User: Which surface of the target does the binder cover? The target is a response regulator receiver domain-containing protein from Hyphomicrobiales: MRLLVCEDDFLILMNTAEMLRELGHEVEEAADGRSALAALADDAFDVLLTDVGLPDMNGVELAHRVRATTPDLPIIFASGLGDVEGFGDDASVAFVQKPYTMPALEMALAAVTRR

The starting binder is this antibody Fv: VH: QVQLPESGPRLVKPSETLSLTCSVSGESITTIGYWWTWIRQHPGKGLEWIGNIVYSGYTEYSPSLKTRLTISIDTSKNQFYLRLNSATAADTAVYYCARMDPLPGPNSLSDDDAEVWGQGTTVTVSS VL: DIVMTQSPLSLPVTPGEPASISCRSSQSLENSKGDNYLDWYLQKPGQSPQLLIYLASNRFSGVPDRFSGSGSGTYFTLKISRVEAEDVGVYYCMQDFVTPPTFGQGTKVEIK

Co-folded model of the target and the binder:
Amino acid sequence: MRLLVCEDDFLILMNTAEMLRELGHEVEEAADGRSALAALADDAFDVLLTDVGLPDMNGVELAHRVRATTPDLPIIFASGLGDVEGFGDDASVAFVQKPYTMPALEMALAAVTRR
Amino acid sequence: QVQLPESGPRLVKPSETLSLTCSVSGESITTIGYWWTWIRQHPGKGLEWIGNIVYSGYTEYSPSLKTRLTISIDTSKNQFYLRLNSATAADTAVYYCARMDPLPGPNSLSDDDAEVWGQGTTVTVSS
Amino acid sequence: DIVMTQSPLSLPVTPGEPASISCRSSQSLENSKGDNYLDWYLQKPGQSPQLLIYLASNRFSGVPDRFSGSGSGTYFTLKISRVEAEDVGVYYCMQDFVTPPTFGQGTKVEIK
Repeated sequence: MRLLVCEDDFLILMNTAEMLRELGHEVEEAADGRSALAALADDAFDVLLTDVGLPDMNGVELAHRVRATTPDLPIIFASGLGDVEGFGDDASVAFVQKPYTMPALEMALAAVTRR
Repeated sequence: QVQLPESGPRLVKPSETLSLTCSVSGESITTIGYWWTWIRQHPGKGLEWIGNIVYSGYTEYSPSLKTRLTISIDTSKNQFYLRLNSATAADTAVYYCARMDPLPGPNSLSDDDAEVWGQGTTVTVSS
Repeated sequence: DIVMTQSPLSLPVTPGEPASISCRSSQSLENSKGDNYLDWYLQKPGQSPQLLIYLASNRFSGVPDRFSGSGSGTYFTLKISRVEAEDVGVYYCMQDFVTPPTFGQGTKVEIK
């Protein structure tokens, strides 16, 4: 799959992208919400993985903006909470807690693309 | 051709609700990719963003207006609405509705009418 | 909120001469890929605002090439290479980097 990963911490972003590439995915990296939106305007993706705490916007705000233009895009939130405002009942949304493991990322990807 | 006429009462009494309608013609308000926006312009001052709504009902509001503000959409009428409670003289302005592209890339705004504004309607809040 | 400060606030011009308007933001408008979320608008007398420049330097459809935008981070400039009589009105910069979007105070350009 082609994945968009939005994370402002450079080391976390790099490590997450490496884990996902090791799982066989293509990964585009974005370090803020506006960069993620720019990538979505230029290319198609299968899943968005986003941190909730971004420097320019909240990851929930990013997700709402994404759904306005790409309503079917699966989203994985990197959060310690199991529920995020406006997305609690969405089968194409999953949550992962930092620090991630490859099995947790794989389970989250399966959950949003199979359901 | 897309057009966005604003309508509603031109005079509002203090403490009453300011209510405006933006009627979208030339296209469906459910078109994916646009933000339906309210902006106002105060006498002798500049422009102020009020808020947006997406066809799905998701809204973003100016923090300074949020407690008094409701933006809503009726897809069956191809309209979206501004409701501002407890009007004061500070709410006297020209009110615009607009269709905006939230994902402006190098190619998205150069070749089409991705941003369209209504003509504006003046609302006066006075006793 | 990001504060947008324009200079000058009033700009009397002679047709055929260049004009320059600056805009400063209270924080950077640049994303991690180098895009700057600053737009320029012109409001001609009796009209709605119209988009001139988006993403700091891109001309909107139908905008004459005498208009150019430049700048990055916190400082931006709109230039008109040769002012024409139809260019009078109020020019606004606006940031769309952080919600809420915010406008500068406006620069009134008028023929002297």

Model: The site spans two helical stretches, Arg34 to Asp42 and Glu61 to Thr69, plus loop residues Ala31, Asp32, Asp56 and Pro71. All structures and binding effects here are computed, not measured. Binder residues carry VH or VL and are numbered sequentially along each chain; unprefixed residues are the target's. Each mutant is compared with the reference, the best design so far. Initially that is the starting Fv, which has no reliable binding pose.

User: Suppose VL Asn31Met and VL Thr99Ile are present. Is a poorer binder predicted?

Model: Yes, a poorer one. Both substitutions replace polar side chains with hydrophobic ones, in CDR-L1 and CDR-L3 respectively. Neither design docks reliably, so contacts cannot explain the decline.

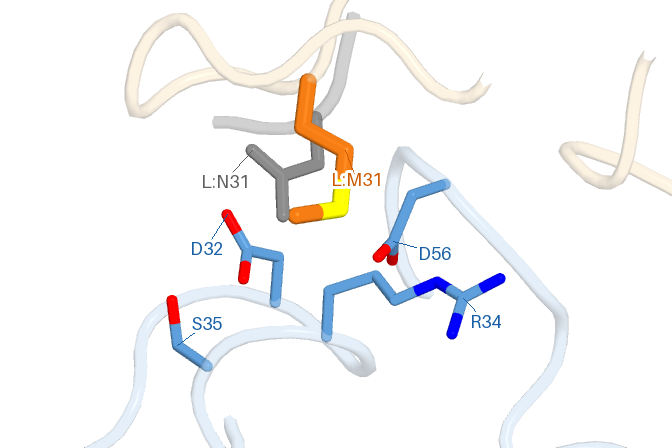
VL Asn31Met near Asp32, Arg34 and Ser35, with the old binder superimposed on the new pose (in close-ups, old side chains are gray, new ones orange and target residues blue). The close-ups each come from a single predicted structure, whose polar contacts are dashed; the description keeps to bonds found in a majority of the models.

User: How do VL Asn31Glu, VL Ser32Asn and VL Tyr37Leu alter the modelled interaction?

Model: It is diminished. CDR-L1 gains an acid and an amide and loses an aromatic ring, but the pose remains uncertain and offers no explanation.

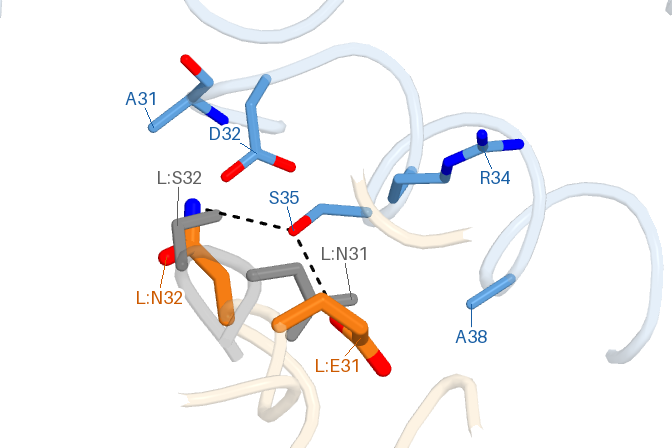
VL Asn31Glu and VL Ser32Asn near Asp32, Arg34 and Ser35.

User: Is the mutant with VH Ser56Asn and VL Lys33Arg predicted to bind better?

Model: Yes, and it becomes the reference. A credible pose emerges, with VL Arg33 lying against Ser35 and Ala38, hydrogen-bonding to the Ala38 backbone and forming a salt bridge with Asp42. Arginine's broad guanidinium group plausibly suits this mix of partners. VH Asn56, in CDR-H2, makes no consistent contact, though an indirect contribution is possible.

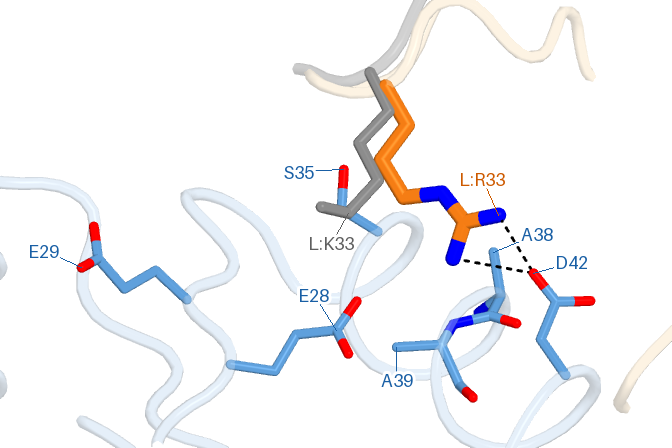
VL Lys33Arg near Ser35, Ala38 and Asp42.

User: With VH Tyr58Phe and VL Val98Thr, is binding expected to be poorer?

Model: Yes, much poorer. In the reference, VH Tyr58 rests against His64 and VL Val98 against Asp56. One site loses a hydroxyl and the other gains one. Despite these modest changes the pose becomes unreliable, and neither substitution can be singled out.

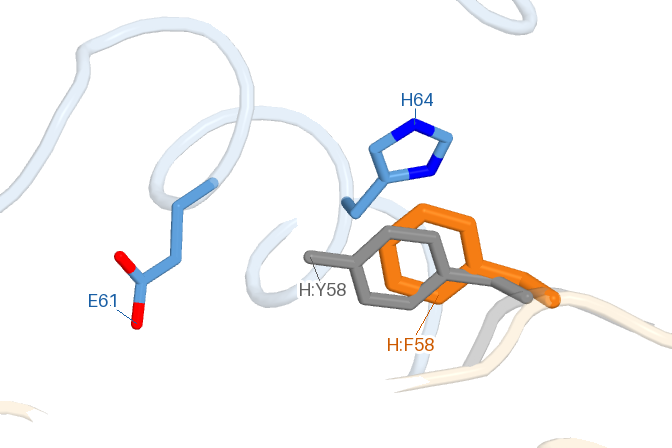
VH Tyr58Phe overlaid on the reference pose, near Glu61 and His64.

User: What do VH Tyr34Phe and VL Val98Gln do to the predicted interaction?

Model: They diminish it, leaving no dependable pose. VH Tyr34, in CDR-H1, has no persistent target contact to lose. VL Val98 again turns polar, so a small hydrophobic side chain may fit best beside Asp56, although neither replacement is tested alone.

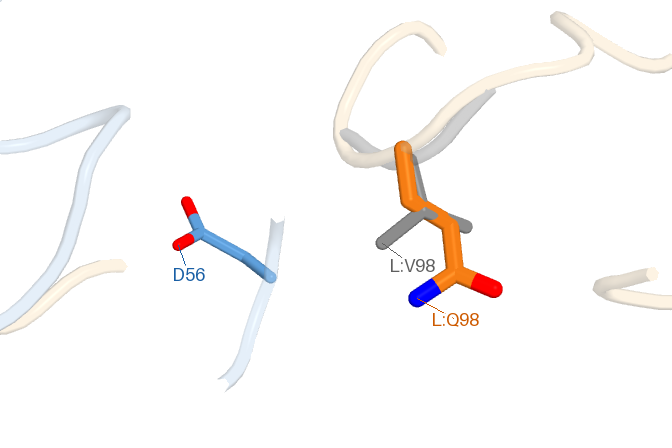
VL Val98Gln overlaid on the reference pose, near Asp56.

User: Is VL Arg33Lys with VL Asp35Trp and VL Tyr37Trp predicted to be better?

Model: No, far worse, with no trustworthy pose. In the reference, VL Arg33 pairs with Asp42, VL Asp35 grazes Ala38, and VL Tyr37 lies against Arg34 and hydrogen-bonds to its backbone. Losing the guanidinium and hydroxyl could undo that network, and two tryptophans may crowd the loop.

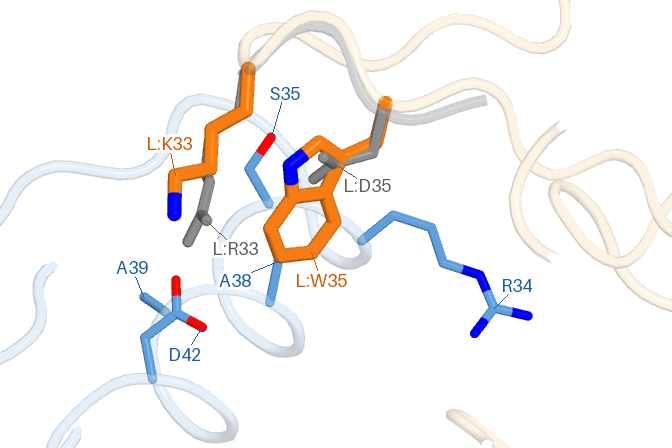
VL Arg33Lys and VL Asp35Trp overlaid on the reference pose, near Ala38 and Asp42.

User: Suppose the mutant carries VH Glu60Asp, VL Asn31Ile and VL Tyr37Phe. Does predicted binding suffer?

Model: Yes, greatly, and the pose is again uncertain. VH Glu60 forms a salt bridge with Arg65, despite nearby Glu61, and aspartate may be too short to keep it. VL Asn31, which touches Arg34 and Ser35, turns hydrophobic, while phenylalanine lacks the hydroxyl VL Tyr37 offers the Arg34 backbone.

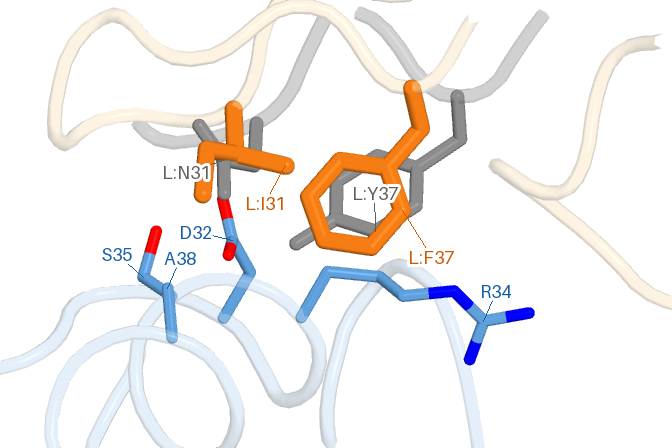
VL Asn31Ile and VL Tyr37Phe near Arg34 and Ser35.

User: How does the computed interaction respond to VH Pro102Ile and VL Asn31Asp?

Model: It is greatly enhanced, making this the reference. In CDR-H3, VH Pro102 only skims the target, whereas isoleucine settles against Arg65, Ala68 and Thr69. VH Leu103 gains Leu40 and Ala41, and VH Pro104 gains Ala38, although VH Trp35 loses Ala68. VL Asp31 still touches Arg34 and Ser35 but brings a like charge near Asp32, while VH Glu60 no longer crowds Glu61. Better hydrophobic packing is a plausible cause, though the substitutions are not separated.

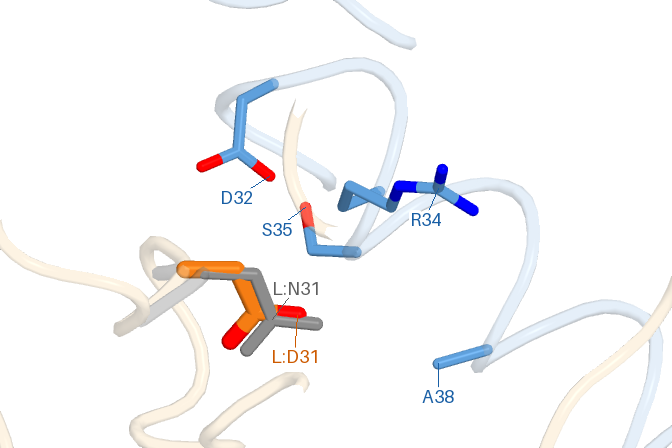
VL Asn31Asp near Asp32, Arg34 and Ser35.

User: Is the VH Asn107Ile, VL Arg33Pro mutant predicted to be the better binder?

Model: No, worse. VL Pro33 keeps Ser35 but gives up Ala38 and the Asp42 salt bridge, and neighboring VL Ser32 loses its side-chain hydrogen bond to Asp32. Proline lacks arginine's charge and reach, and may distort the loop. VH Ile107 also loses the asparagine's contact with Ala41.

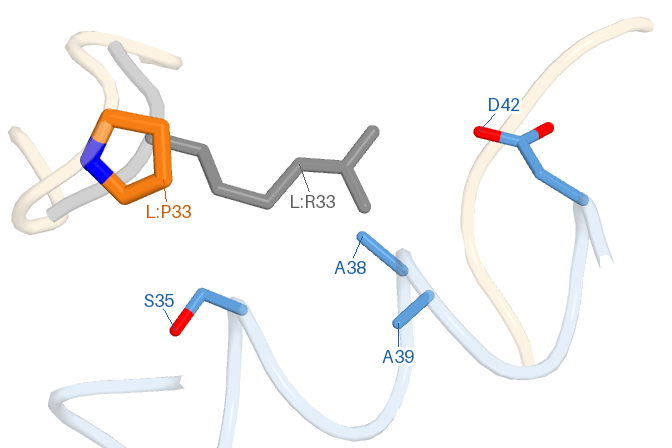
VL Arg33Pro near Ser35, Ala38 and Asp42.

User: Would VH Ile32Leu and VL Ser32Leu make a poorer binder in the predictions?

Model: Yes. In CDR-H1, VH Ile32 touches Thr69 and Pro71, but leucine retains only Pro71. VL Leu32 lies against Ala31 and Asp32 but cannot make serine's side-chain hydrogen bonds to Asp32 and Ser35. Either loss could contribute.

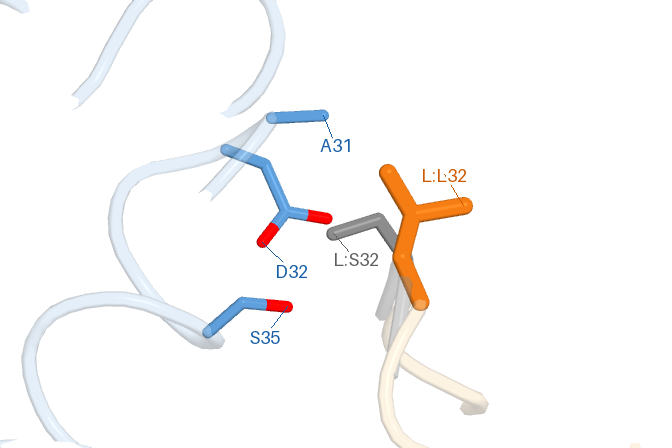
VL Ser32Leu near Ala31, Asp32 and Ser35.

User: State how VH Ile32Met, VH Leu103Met and VL Phe97Asn alter the predicted interaction.

Model: It is diminished. VH Met32 loses Thr69. VH Met103 keeps Leu37, Leu40 and Thr69 but loses Ala41, and its CDR-H3 neighbors also shed contacts. VL Phe97 lies against Arg34 and Asp56, with a backbone hydrogen bond to Arg34, whereas the smaller asparagine merely brushes them. Looser packing probably explains the decline.

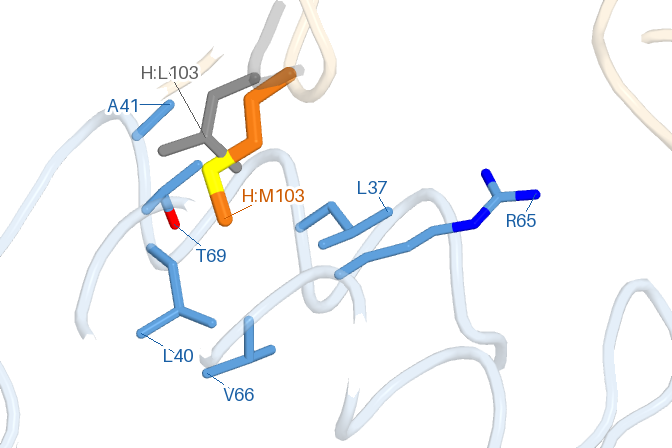
VH Leu103Met near Leu37, Leu40, Ala41 and Thr69.

User: Is VH Ile32Pro with VH Tyr55Phe predicted to bind better?

Model: No, comparably, so the reference stays. VH Pro32 keeps Pro71 but loses Thr69, while VH Phe55 sits more closely against Ala68 than the tyrosine does. The gain may offset the loss.

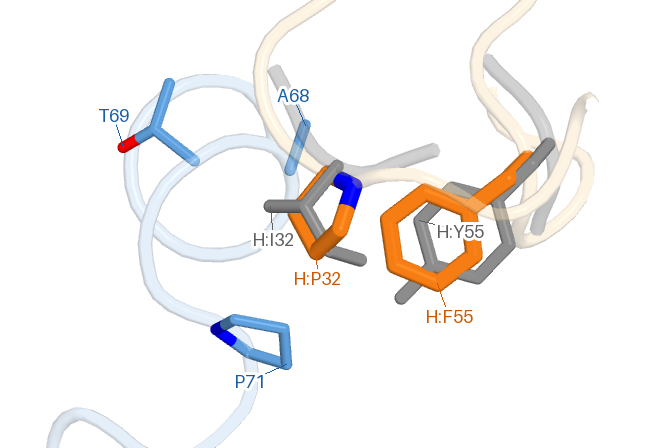
VH Ile32Pro and VH Tyr55Phe near Ala68, Thr69 and Pro71.

User: Suppose VL Ser32Phe and VL Asp96Trp are present. Is binding expected to weaken?

Model: No, it is about as good as before, and the reference is unchanged. VL Phe32 trades serine's side-chain hydrogen bonds for packing against Asp32 and a backbone bond to Ser35. In CDR-L3, VL Trp96 loses the Arg34 salt bridge but keeps the backbone bond and lies against that arginine. Aromatic contact may compensate for the lost polar interactions.

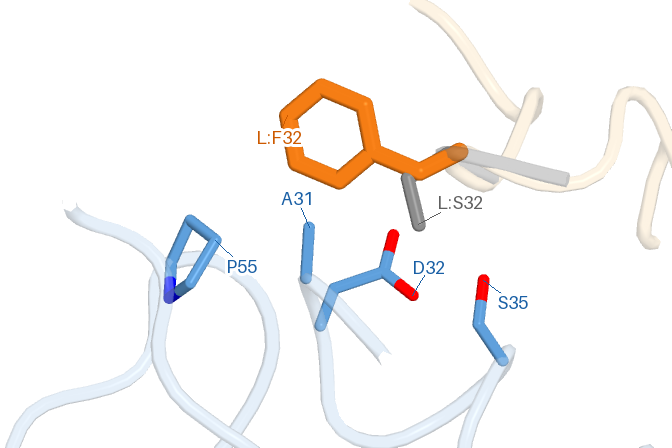
VL Ser32Phe near Ala31, Asp32 and Ser35.

User: How do VH Tyr58Arg and VL Tyr37Phe affect the modelled interaction?

Model: It is sharply diminished, and no reliable pose remains. The ring against His64 goes, as does the hydroxyl facing the Arg34 backbone. Every mutant replacing either tyrosine fares worse, suggesting that both matter, though other substitutions are always present.

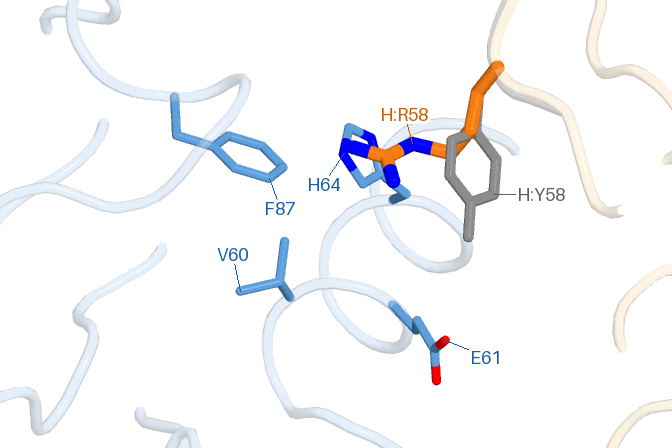
VH Tyr58Arg overlaid on the reference pose, near Glu61 and His64.

User: Is the mutant with VH Ile32Pro, VH Val54Ala and VH Gly105Ser predicted to be better?

Model: Yes, and it becomes the reference. Here VH Pro32 holds both Thr69 and Pro71. The smaller VH Ala54 eases away from Ala68, and VH Tyr55 now rests against that residue. VH Ser105 just brushes Ala41, and VH Ile102 loses Arg65. Trimming the valine may let the loops settle, but the contacts do not clearly explain the gain.

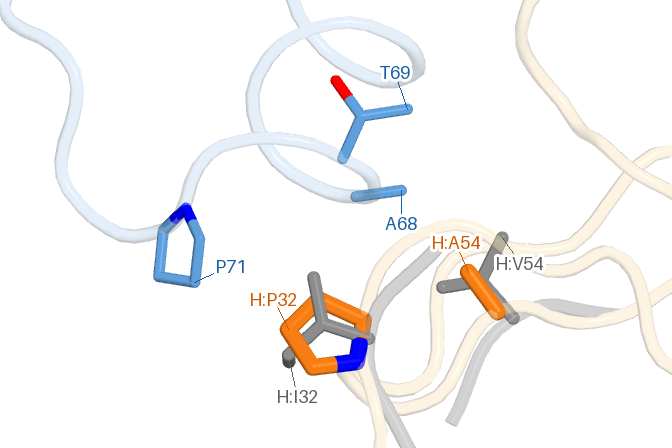
VH Ile32Pro and VH Val54Ala near Ala68, Thr69 and Pro71.

User: With VH Ile102Val and VL Asp96Asn, is a poorer binder predicted?

Model: Yes. The shorter VH Val102 keeps Thr69 but exchanges Ala68 for Arg65. VL Asn96 keeps the backbone bond to Arg34 but loses the salt bridge. Unlike tryptophan, it adds no packing in return, which may contribute.

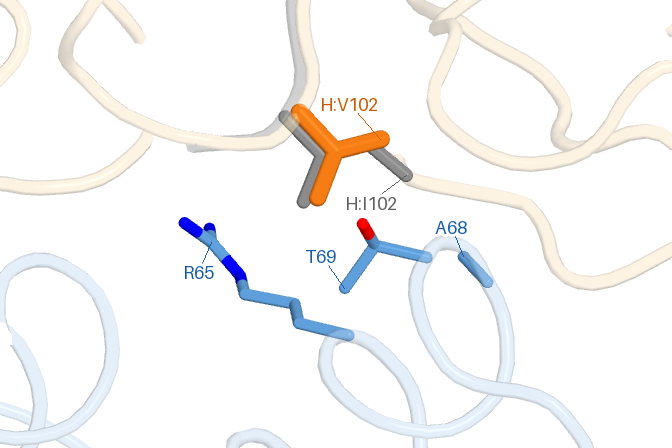
VH Ile102Val near Arg65, Ala68 and Thr69.

User: Which design is best overall, and what does this target want?

Model: The best carries VH Ile32Pro, Val54Ala, Ser56Asn, Pro102Ile and Gly105Ser, with VL Asn31Asp and Lys33Arg. It has a confident modelled interface and is predicted to bind far better than the start: VH: QVQLPESGPRLVKPSETLSLTCSVSGESITTPGYWWTWIRQHPGKGLEWIGNIAYNGYTEYSPSLKTRLTISIDTSKNQFYLRLNSATAADTAVYYCARMDILPSPNSLSDDDAEVWGQGTTVTVSS VL: DIVMTQSPLSLPVTPGEPASISCRSSQSLEDSRGDNYLDWYLQKPGQSPQLLIYLASNRFSGVPDRFSGSGSGTYFTLKISRVEAEDVGVYYCMQDFVTPPTFGQGTKVEIK

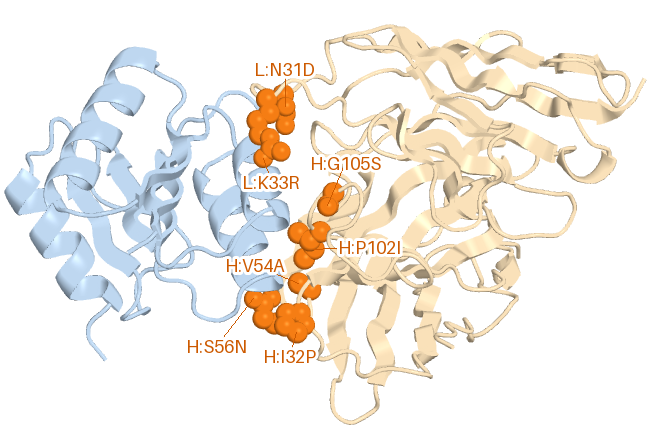
The final complex, with the target pale blue, the binder pale orange and side chains that differ from the start as orange spheres.

The predictions favor a hydrophobic CDR-H3, with VH Ile102, Leu103 and Pro104 covering Leu37, Ala38, Leu40, Ala41, Ala68 and Thr69. Alongside it, VH Pro32 and Tyr55 cover the end of the helix and Pro71, and VH Tyr58 meets His64.

Around that patch they favor complementary charges: VL Arg33 for Asp42, VH Glu60 for Arg65 and VL Asp96 for Arg34. Arg34 also takes aromatic contact and hydrogen bonds from VL Tyr37 and Phe97.

They disfavor replacing VH Tyr58 or VL Tyr37, making VL Val98 polar, shrinking VH Ile102 or VL Phe97, and removing a salt bridge without compensating contact. Because the substitutions come in groups, each of these preferences remains an inference.